# A helical minibinder against an MIP18 family-like protein

The target was an MIP18 family-like domain-containing protein from the archaeal group Thermoproteota, and the sequence used may cover a single domain. The site consisted of a proline-containing loop and the helices around it.

Target sequence: MSSEDVKKKIIDLLKTVYDPEIPINIYDLGLVYNIEVEGNTINVTLGLTTPFCPMAFMVVQQAEHILKQSFPDKEIKVNLDLERIWNPQMMTEEGRRLFKILYGYDPAEKTA

Starting binder: SEREIARLRRRIRRVSRKMRGVMRAIAEVLEKSEGEDPETQKAFDALLDVLQENQKQMQEILEKLVAAEEELQNQ

In silico complex, binder last:
Amino acid sequence: MSSEDVKKKIIDLLKTVYDPEIPINIYDLGLVYNIEVEGNTINVTLGLTTPFCPMAFMVVQQAEHILKQSFPDKEIKVNLDLERIWNPQMMTEEGRRLFKILYGYDPAEKTA
Amino acid sequence: SEREIARLRRRIRRVSRKMRGVMRAIAEVLEKSEGEDPETQKAFDALLDVLQENQKQMQEILEKLVAAEEELQNQ
Repeated sequence: MSSEDVKKKIIDLLKTVYDPEIPINIYDLGLVYNIEVEGNTINVTLGLTTPFCPMAFMVVQQAEHILKQSFPDKEIKVNLDLERIWNPQMMTEEGRRLFKILYGYDPAEKTA
Repeated sequence: SEREIARLRRRIRRVSRKMRGVMRAIAEVLEKSEGEDPETQKAFDALLDVLQENQKQMQEILEKLVAAEEELQNQ
């Protein structure tokens, strides 16, 4: 399995992990900042929609859990980037579309 | 239909509340434990399984919502 095939599978798995405050998966929220596959190690860097969120550990734990289930022989490292502040423009097109369907507006449009 | 979309939105809110409750329960298990005893591990694993089931429900509902919204736009 190539490094790019592994990355694609990782993205698909992370699309099953949802933010509890915004019911959109963390990939479409733009919270997956980096995925590195280095030999037998998978490194994933995640962001937060809310700074200092006490549920941040739950998102990390869920991502780690899902990746370990799919790659039991690999070392899985999931880390948070606490320096980047999430904004709605970081969402994928699908994330913005879902947000608009859920809440009636596109949050990445500048409002004023 | 608009009725279908409204029903799906209500279901999403219910599942979101369930997920937040499970995540809060996970946080409490992690705060109250030293992390390695077998009873804590069983509780943690069980809660993660419940969360995964809720996430599958959310994914299914969102797929139906997107389809219903596309159908309304193409009417």

The binder had 75 residues and met the target with two helices. Helix 1 ran along the target's Y18–P23 loop to target M55 and M58. Helix 2 stretched from target Q61, Q62, H65 and Q69, past Y18, to a hydrophobic patch formed by target L98, I101 and L102.

Each variant was made from the best design so far. All structures, and every gain, loss or lack of change described here, were computed rather than measured.

## The ends of the interface

The first variant was I12V + L30R, both in helix 1. Binder I12 had rested against target P23 and L102, while L30 had only grazed target M58. The pair was predicted to bind better than the start, and both edits were carried forward. V12 kept the same partners with a smaller side chain, and R30 lay loosely beside target F57, M58 and Q61. Elsewhere, binder L48 gained contact with target Q61, and binder Q55 lost its hydrogen bond to target Q62. These shifts did not clearly explain the gain, and neither edit could be credited alone.

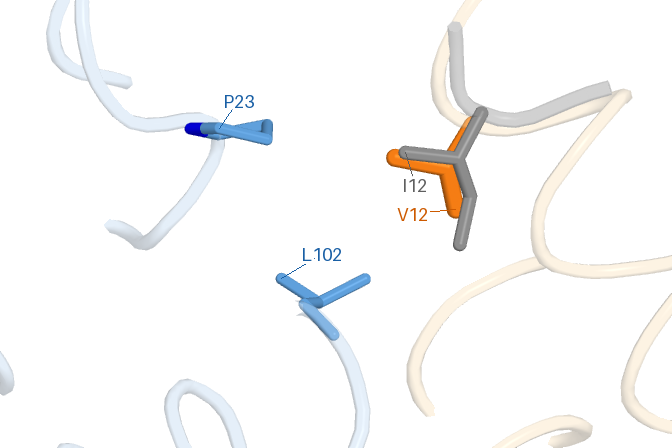
Binder edit I12V beside target P23 and L102, with the old side chain in gray, the new one in orange and target residues in blue. Here and below, any dashes link polar atoms that lie close in one sampled model; a bond that most other predictions lack is treated as absent in the text.

E69Y, near the end of helix 2, replaced a glutamate that lay against target I101. The variant scored about level with the best design so far and was not kept. Tyrosine also lay against I101, so its ring apparently found nothing further to use.

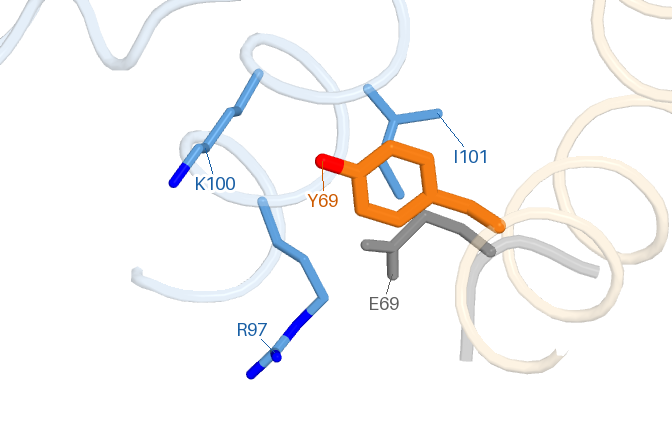
Binder edit E69Y with target R97, K100 and I101.

## The proline loop and the neighboring helix

R20N + L48V changed both binder helices. R20 had made only glancing contact with target P20 and M55, whereas L48 had packed against target Q61, Q62 and H65. The variant scored far below the best design so far and was dropped. N20 formed a hydrogen bond to the P20 backbone, but V48 reached only H65. Binder D49 lost its hydrogen bonds to target H65 and Q69, and binder Q52 left target I66, although binder Q55 regained its bond to target Q62. The shorter valine may have loosened this stretch of helix 2, but its effect could not be separated from the loss of the arginine.

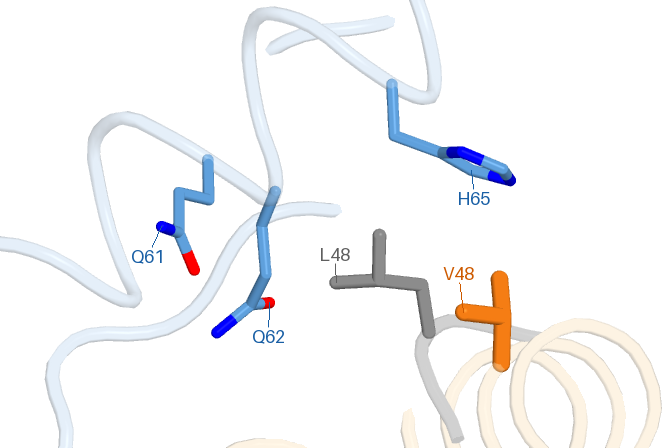
Binder edit L48V with target Q61, Q62 and H65.

S16D + R30H altered two lightly engaged residues, with S16 just brushing target P23 and R30 skirting target F57, M58 and Q61. It was predicted to bind worse, and neither edit was retained. H30 settled against F57 and binder Q55 bonded to target Q62, but binder V12 lost target P23 and L102, and binder Q52 lost its hydrogen bond to target Q69. A charged aspartate may have been a poor neighbor for the nonpolar proline ring, though the histidine could also have contributed.

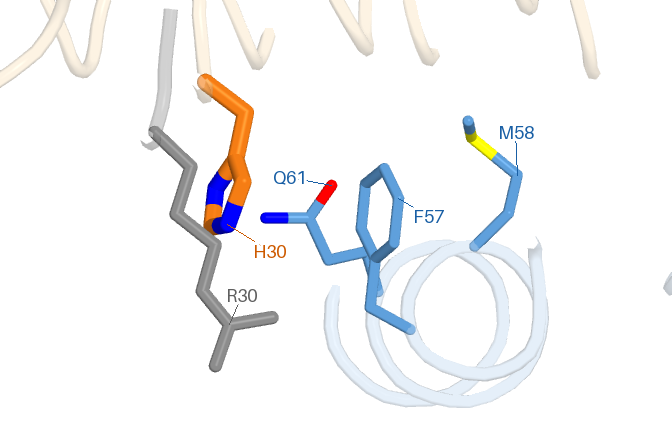
Binder edit R30H with target F57, M58 and Q61.

S16L changed only that serine at the edge of target P23. The variant scored above the best design so far and took its place. Leucine packed against P23, and one helical turn away, binder R20 gained a hydrogen bond to the backbone of target P20. The longer nonpolar side chain probably filled space that serine had left open, helping to seat helix 1 on the loop.

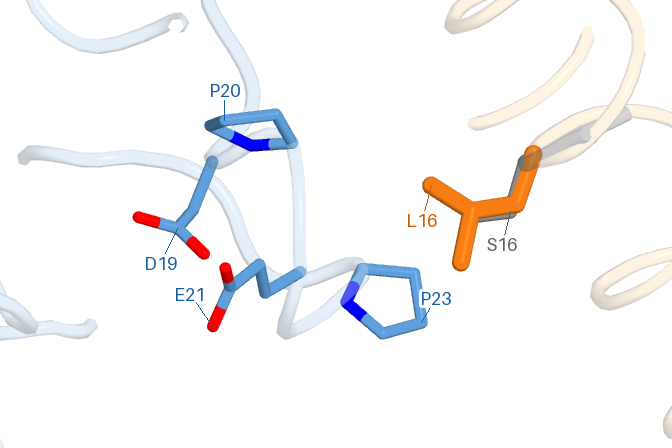
Binder edit S16L with target D19, P20, E21 and P23.

## The middle of the site, around target Y18 and Q62

Q55S shortened a helix 2 glutamine that had lain against target V17 and Y18 and hydrogen-bonded to the Y18 backbone. It was predicted to bind better and was carried forward. Serine stayed in contact with Y18 and formed hydrogen bonds to target Q62 and the backbone of target T16. Binder Q52 exchanged its bond to target Q69 for bonds to T16 and Q62, while binder L48 lost contact with Q62. The small hydroxyl side chain seemed to allow a better-fitting polar network, shared with its neighbor Q52.

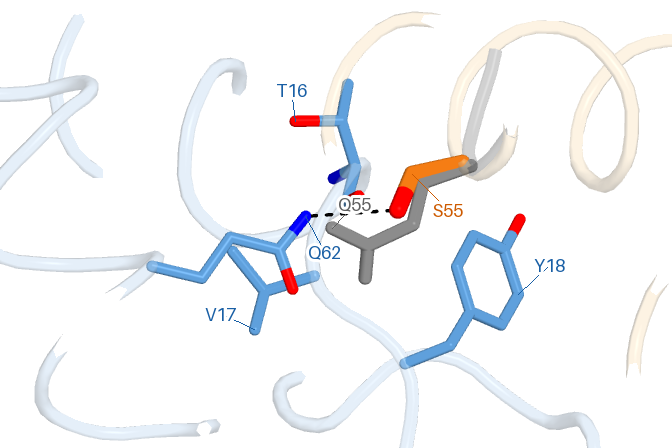
Binder edit Q55S with target T16, V17, Y18 and Q62.

R20L + Q52I made two polar positions hydrophobic. By this point, R20 had a hydrogen bond to the target P20 backbone, a salt bridge with target E21 and contact with target M55. Q52 bonded to target T16 and Q62 and leaned on target I66. The variant was predicted to bind far worse and was discarded. L20 packed against P20, and I52 against target H65 and I66, but neither side chain could supply the polar bonds. The hydrogen bonds from binder S55 to target Q62 and from binder R30 to target Q61 also disappeared, as did contact between binder M58 and target P23. The new packing probably could not repay these losses.

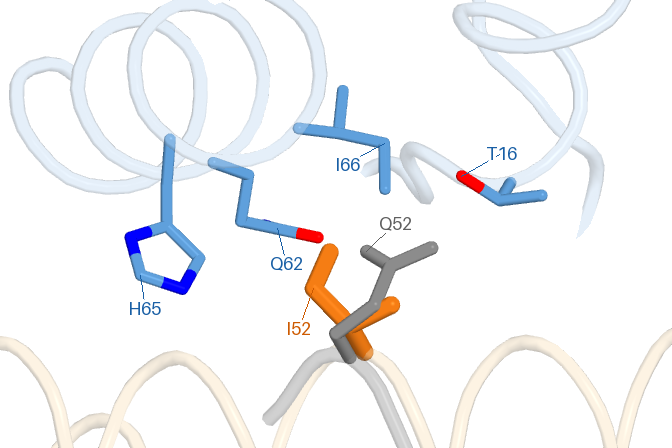
Binder edit Q52I with target T16, Q62, H65 and I66.

## The target's helical surfaces

I26M replaced a helix 1 isoleucine that sat against target M58. Predicted binding was essentially unchanged, so isoleucine stayed. Methionine kept the same partner, while binder F44 picked up target M58 and binder L48 picked up target Q62. However, binder D45 lost contact with target H65, and binder D49 lost its hydrogen bond to target Q69. The gains and losses may have canceled out.

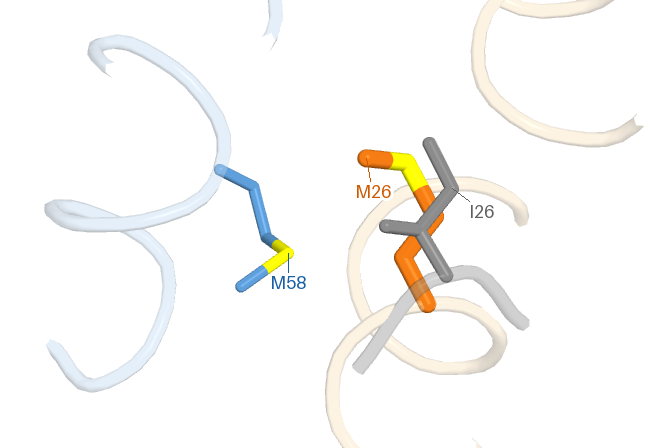
Binder edit I26M with target M58.

E69Y was then tried on the design carrying L16 and S55, where the glutamate still touched target I101. It scored about the same as the best design so far and was set aside. Tyrosine again simply took over the I101 contact, suggesting that either side chain offered enough nonpolar surface there.

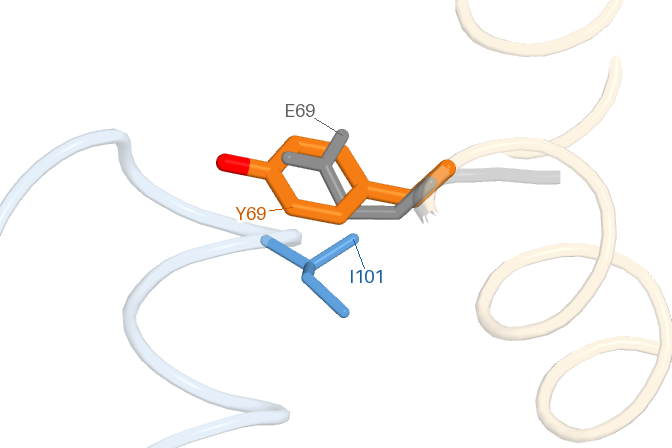
Binder edit E69Y with target I101.

L48M put a flexible, unbranched side chain in place of the helix 2 leucine that lay across target Q61 and H65. It was predicted to bind about equally well and was not adopted. Methionine retained both partners and also reached target Q62. The added contact may have been offset by the cost of ordering a more mobile side chain.

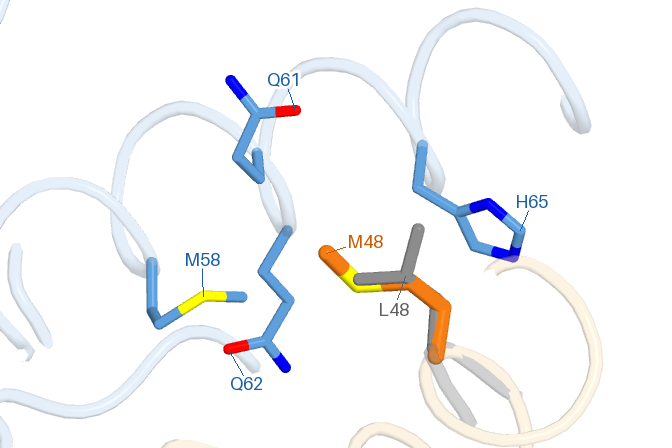
Binder edit L48M with target M58, Q61, Q62 and H65.

## Polar contacts at target E21, Q61 and Q62

R20I removed the arginine that engaged the target's P20 backbone, E21 and M55, this time with no accompanying edit. The variant scored below the best design so far, and arginine was kept. Isoleucine only skimmed M55, and binder R30 lost its hydrogen bond to target Q61. The acidic loop, with its accessible backbone, probably favored a long, positively charged hydrogen-bond donor. That reading also fitted the poor showing of the paired variants containing N20 and L20.

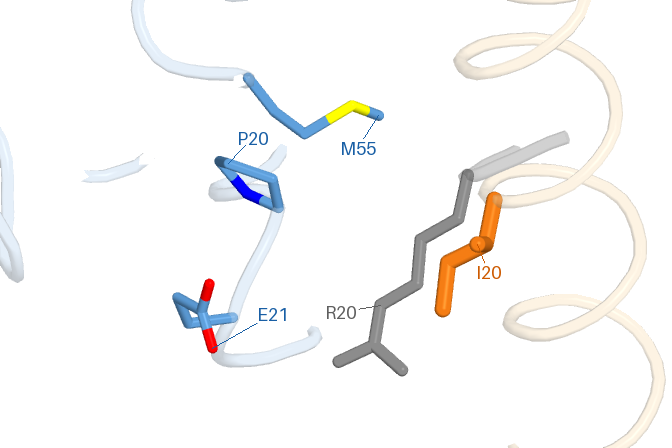
Binder edit R20I with target P20, E21 and M55.

Q52N shortened by one carbon the glutamine that bonded to target T16 and Q62 and touched target I66. The variant scored on a par with the best design so far and was not carried forward. Asparagine kept the Q62 bond and the I66 contact but no longer bonded to T16. That bond therefore appeared dispensable, at least while an amide still engaged Q62.

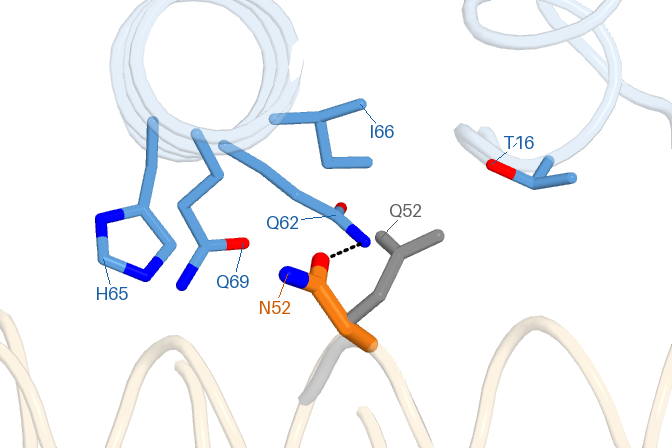
Binder edit Q52N with target T16, Q62, H65, I66 and Q69.

R30Q took the charge off a helix 1 position whose arginine was hydrogen-bonded to target Q61. Predicted binding hardly moved, and R30 remained. Glutamine made only faint contact with target M58 and Q61. The bond to Q61 thus seemed to be worth little, making its loss an unlikely explanation for the R20I result.

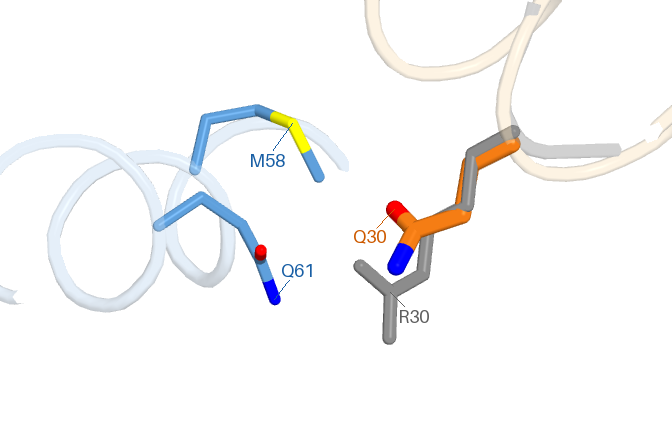
Binder edit R30Q with target M58 and Q61.

## Packing along the loop and its flanks

L16V placed a shorter, beta-branched side chain where leucine had covered target P23. It was predicted to bind worse and was dropped. Valine still touched P23, and a hydrogen bond involving backbone appeared between binder Q59 and target Y18. However, binder V12 came away from target P23 and L102, and binder R20 lost its salt bridge with target E21. Hydrophobicity alone was apparently not enough, and leucine's length and shape may have held its neighbors in register with the loop.

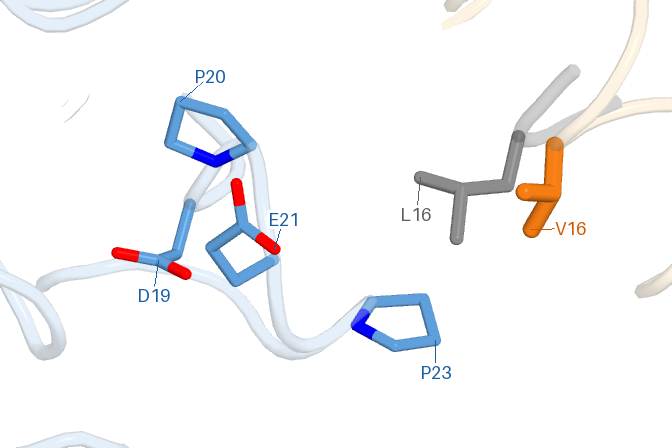
Binder edit L16V with target D19, P20, E21 and P23.

In R9K + L48M, the original arginine had hydrogen-bonded to the backbone of target I101, and the leucine had rested on target Q61 and H65. The pair scored about even with the best design so far, and neither edit was kept. K9 preserved the backbone bond and also packed against I101, while M48 again added target Q62. Binder V12 lost target L102, and binder R30 lost its bond to target Q61. Both replacements were chemically conservative and probably did much the same work as the originals.

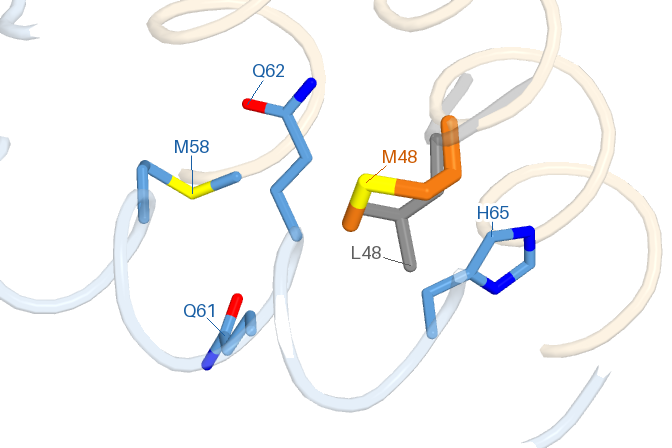
Binder edit L48M, from R9K + L48M, with target M58, Q61, Q62 and H65.

M19A cut the helix 1 methionine that lay against target Y18 back to a methyl group. The variant scored far below the best design so far and was rejected. It could not be placed reliably on the target, so its contacts were unknown. Binder M19 had surrounded the tyrosine together with binder S55, M58, Q59 and L62, and removing its bulk plausibly opened one wall of that pocket.

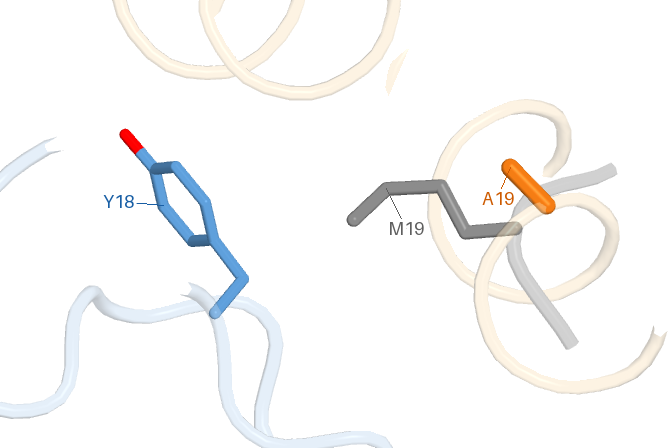
Binder edit M19A with target Y18, shown with the variant laid onto the earlier design's pose.

L51Y introduced an aromatic ring in helix 2 where leucine had packed against target Q62. It was predicted to bind far worse, so leucine stayed. Tyrosine still contacted Q62, but the polar contacts elsewhere shifted. Binder R20 traded its salt bridge with target E21 for a bond to that residue's backbone, binder Q52 switched from target T16 to target Q69, and binder R30 lost its bond to target Q61. Changes on both helices suggested that the ring was too bulky and disturbed how the binder sat.

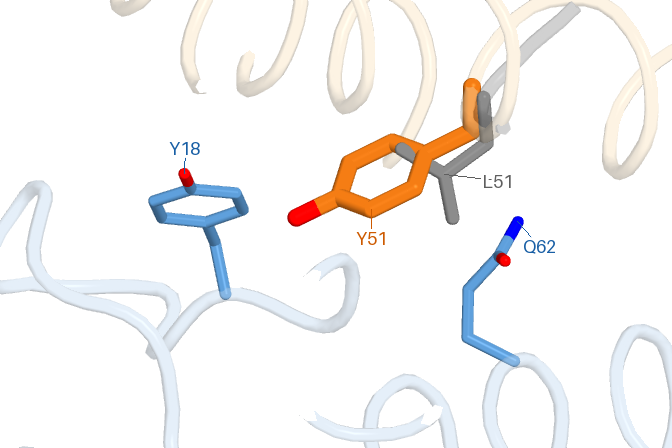
Binder edit L51Y with target Y18 and Q62.

## The whole interface

The best design overall carried I12V + S16L + L30R + Q55S. It was predicted to bind far better than the starting design, and its interface was modeled with confidence.

Final binder: SEREIARLRRRVRRVLRKMRGVMRAIAEVREKSEGEDPETQKAFDALLDVLQENSKQMQEILEKLVAAEEELQNQ

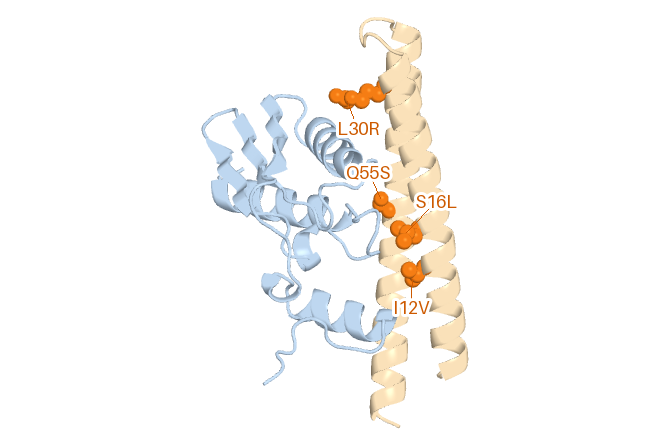
The final complex, with the target in pale blue, the binder in pale orange and the side chains that differ from the start as orange spheres.

The predictions favored a binder that fitted closely around the target's loop. On helix 1, that meant leucine at position 16 against target P23, a substantial hydrophobic side chain such as M19 against target Y18, and arginine at position 20 to reach target E21 and the P20 backbone. On helix 2, they favored a small polar serine at 55, an amide at 52 and leucine at 51, all gathered around target Q62.

Binder L62, L65 and V66 covered the target's hydrophobic patch but were never varied. Binder positions 9, 26, 30, 48 and 69 each accepted an alternative with little predicted change. The predictions argued against shrinking binder L16 or M19, replacing R20 with a hydrophobic residue, or putting a bulky ring at position 51. Aspartate at 16, asparagine at 20, histidine at 30, valine at 48 and isoleucine at 52 also appeared in variants predicted to bind worse, but only in pairs, so their individual costs remained uncertain.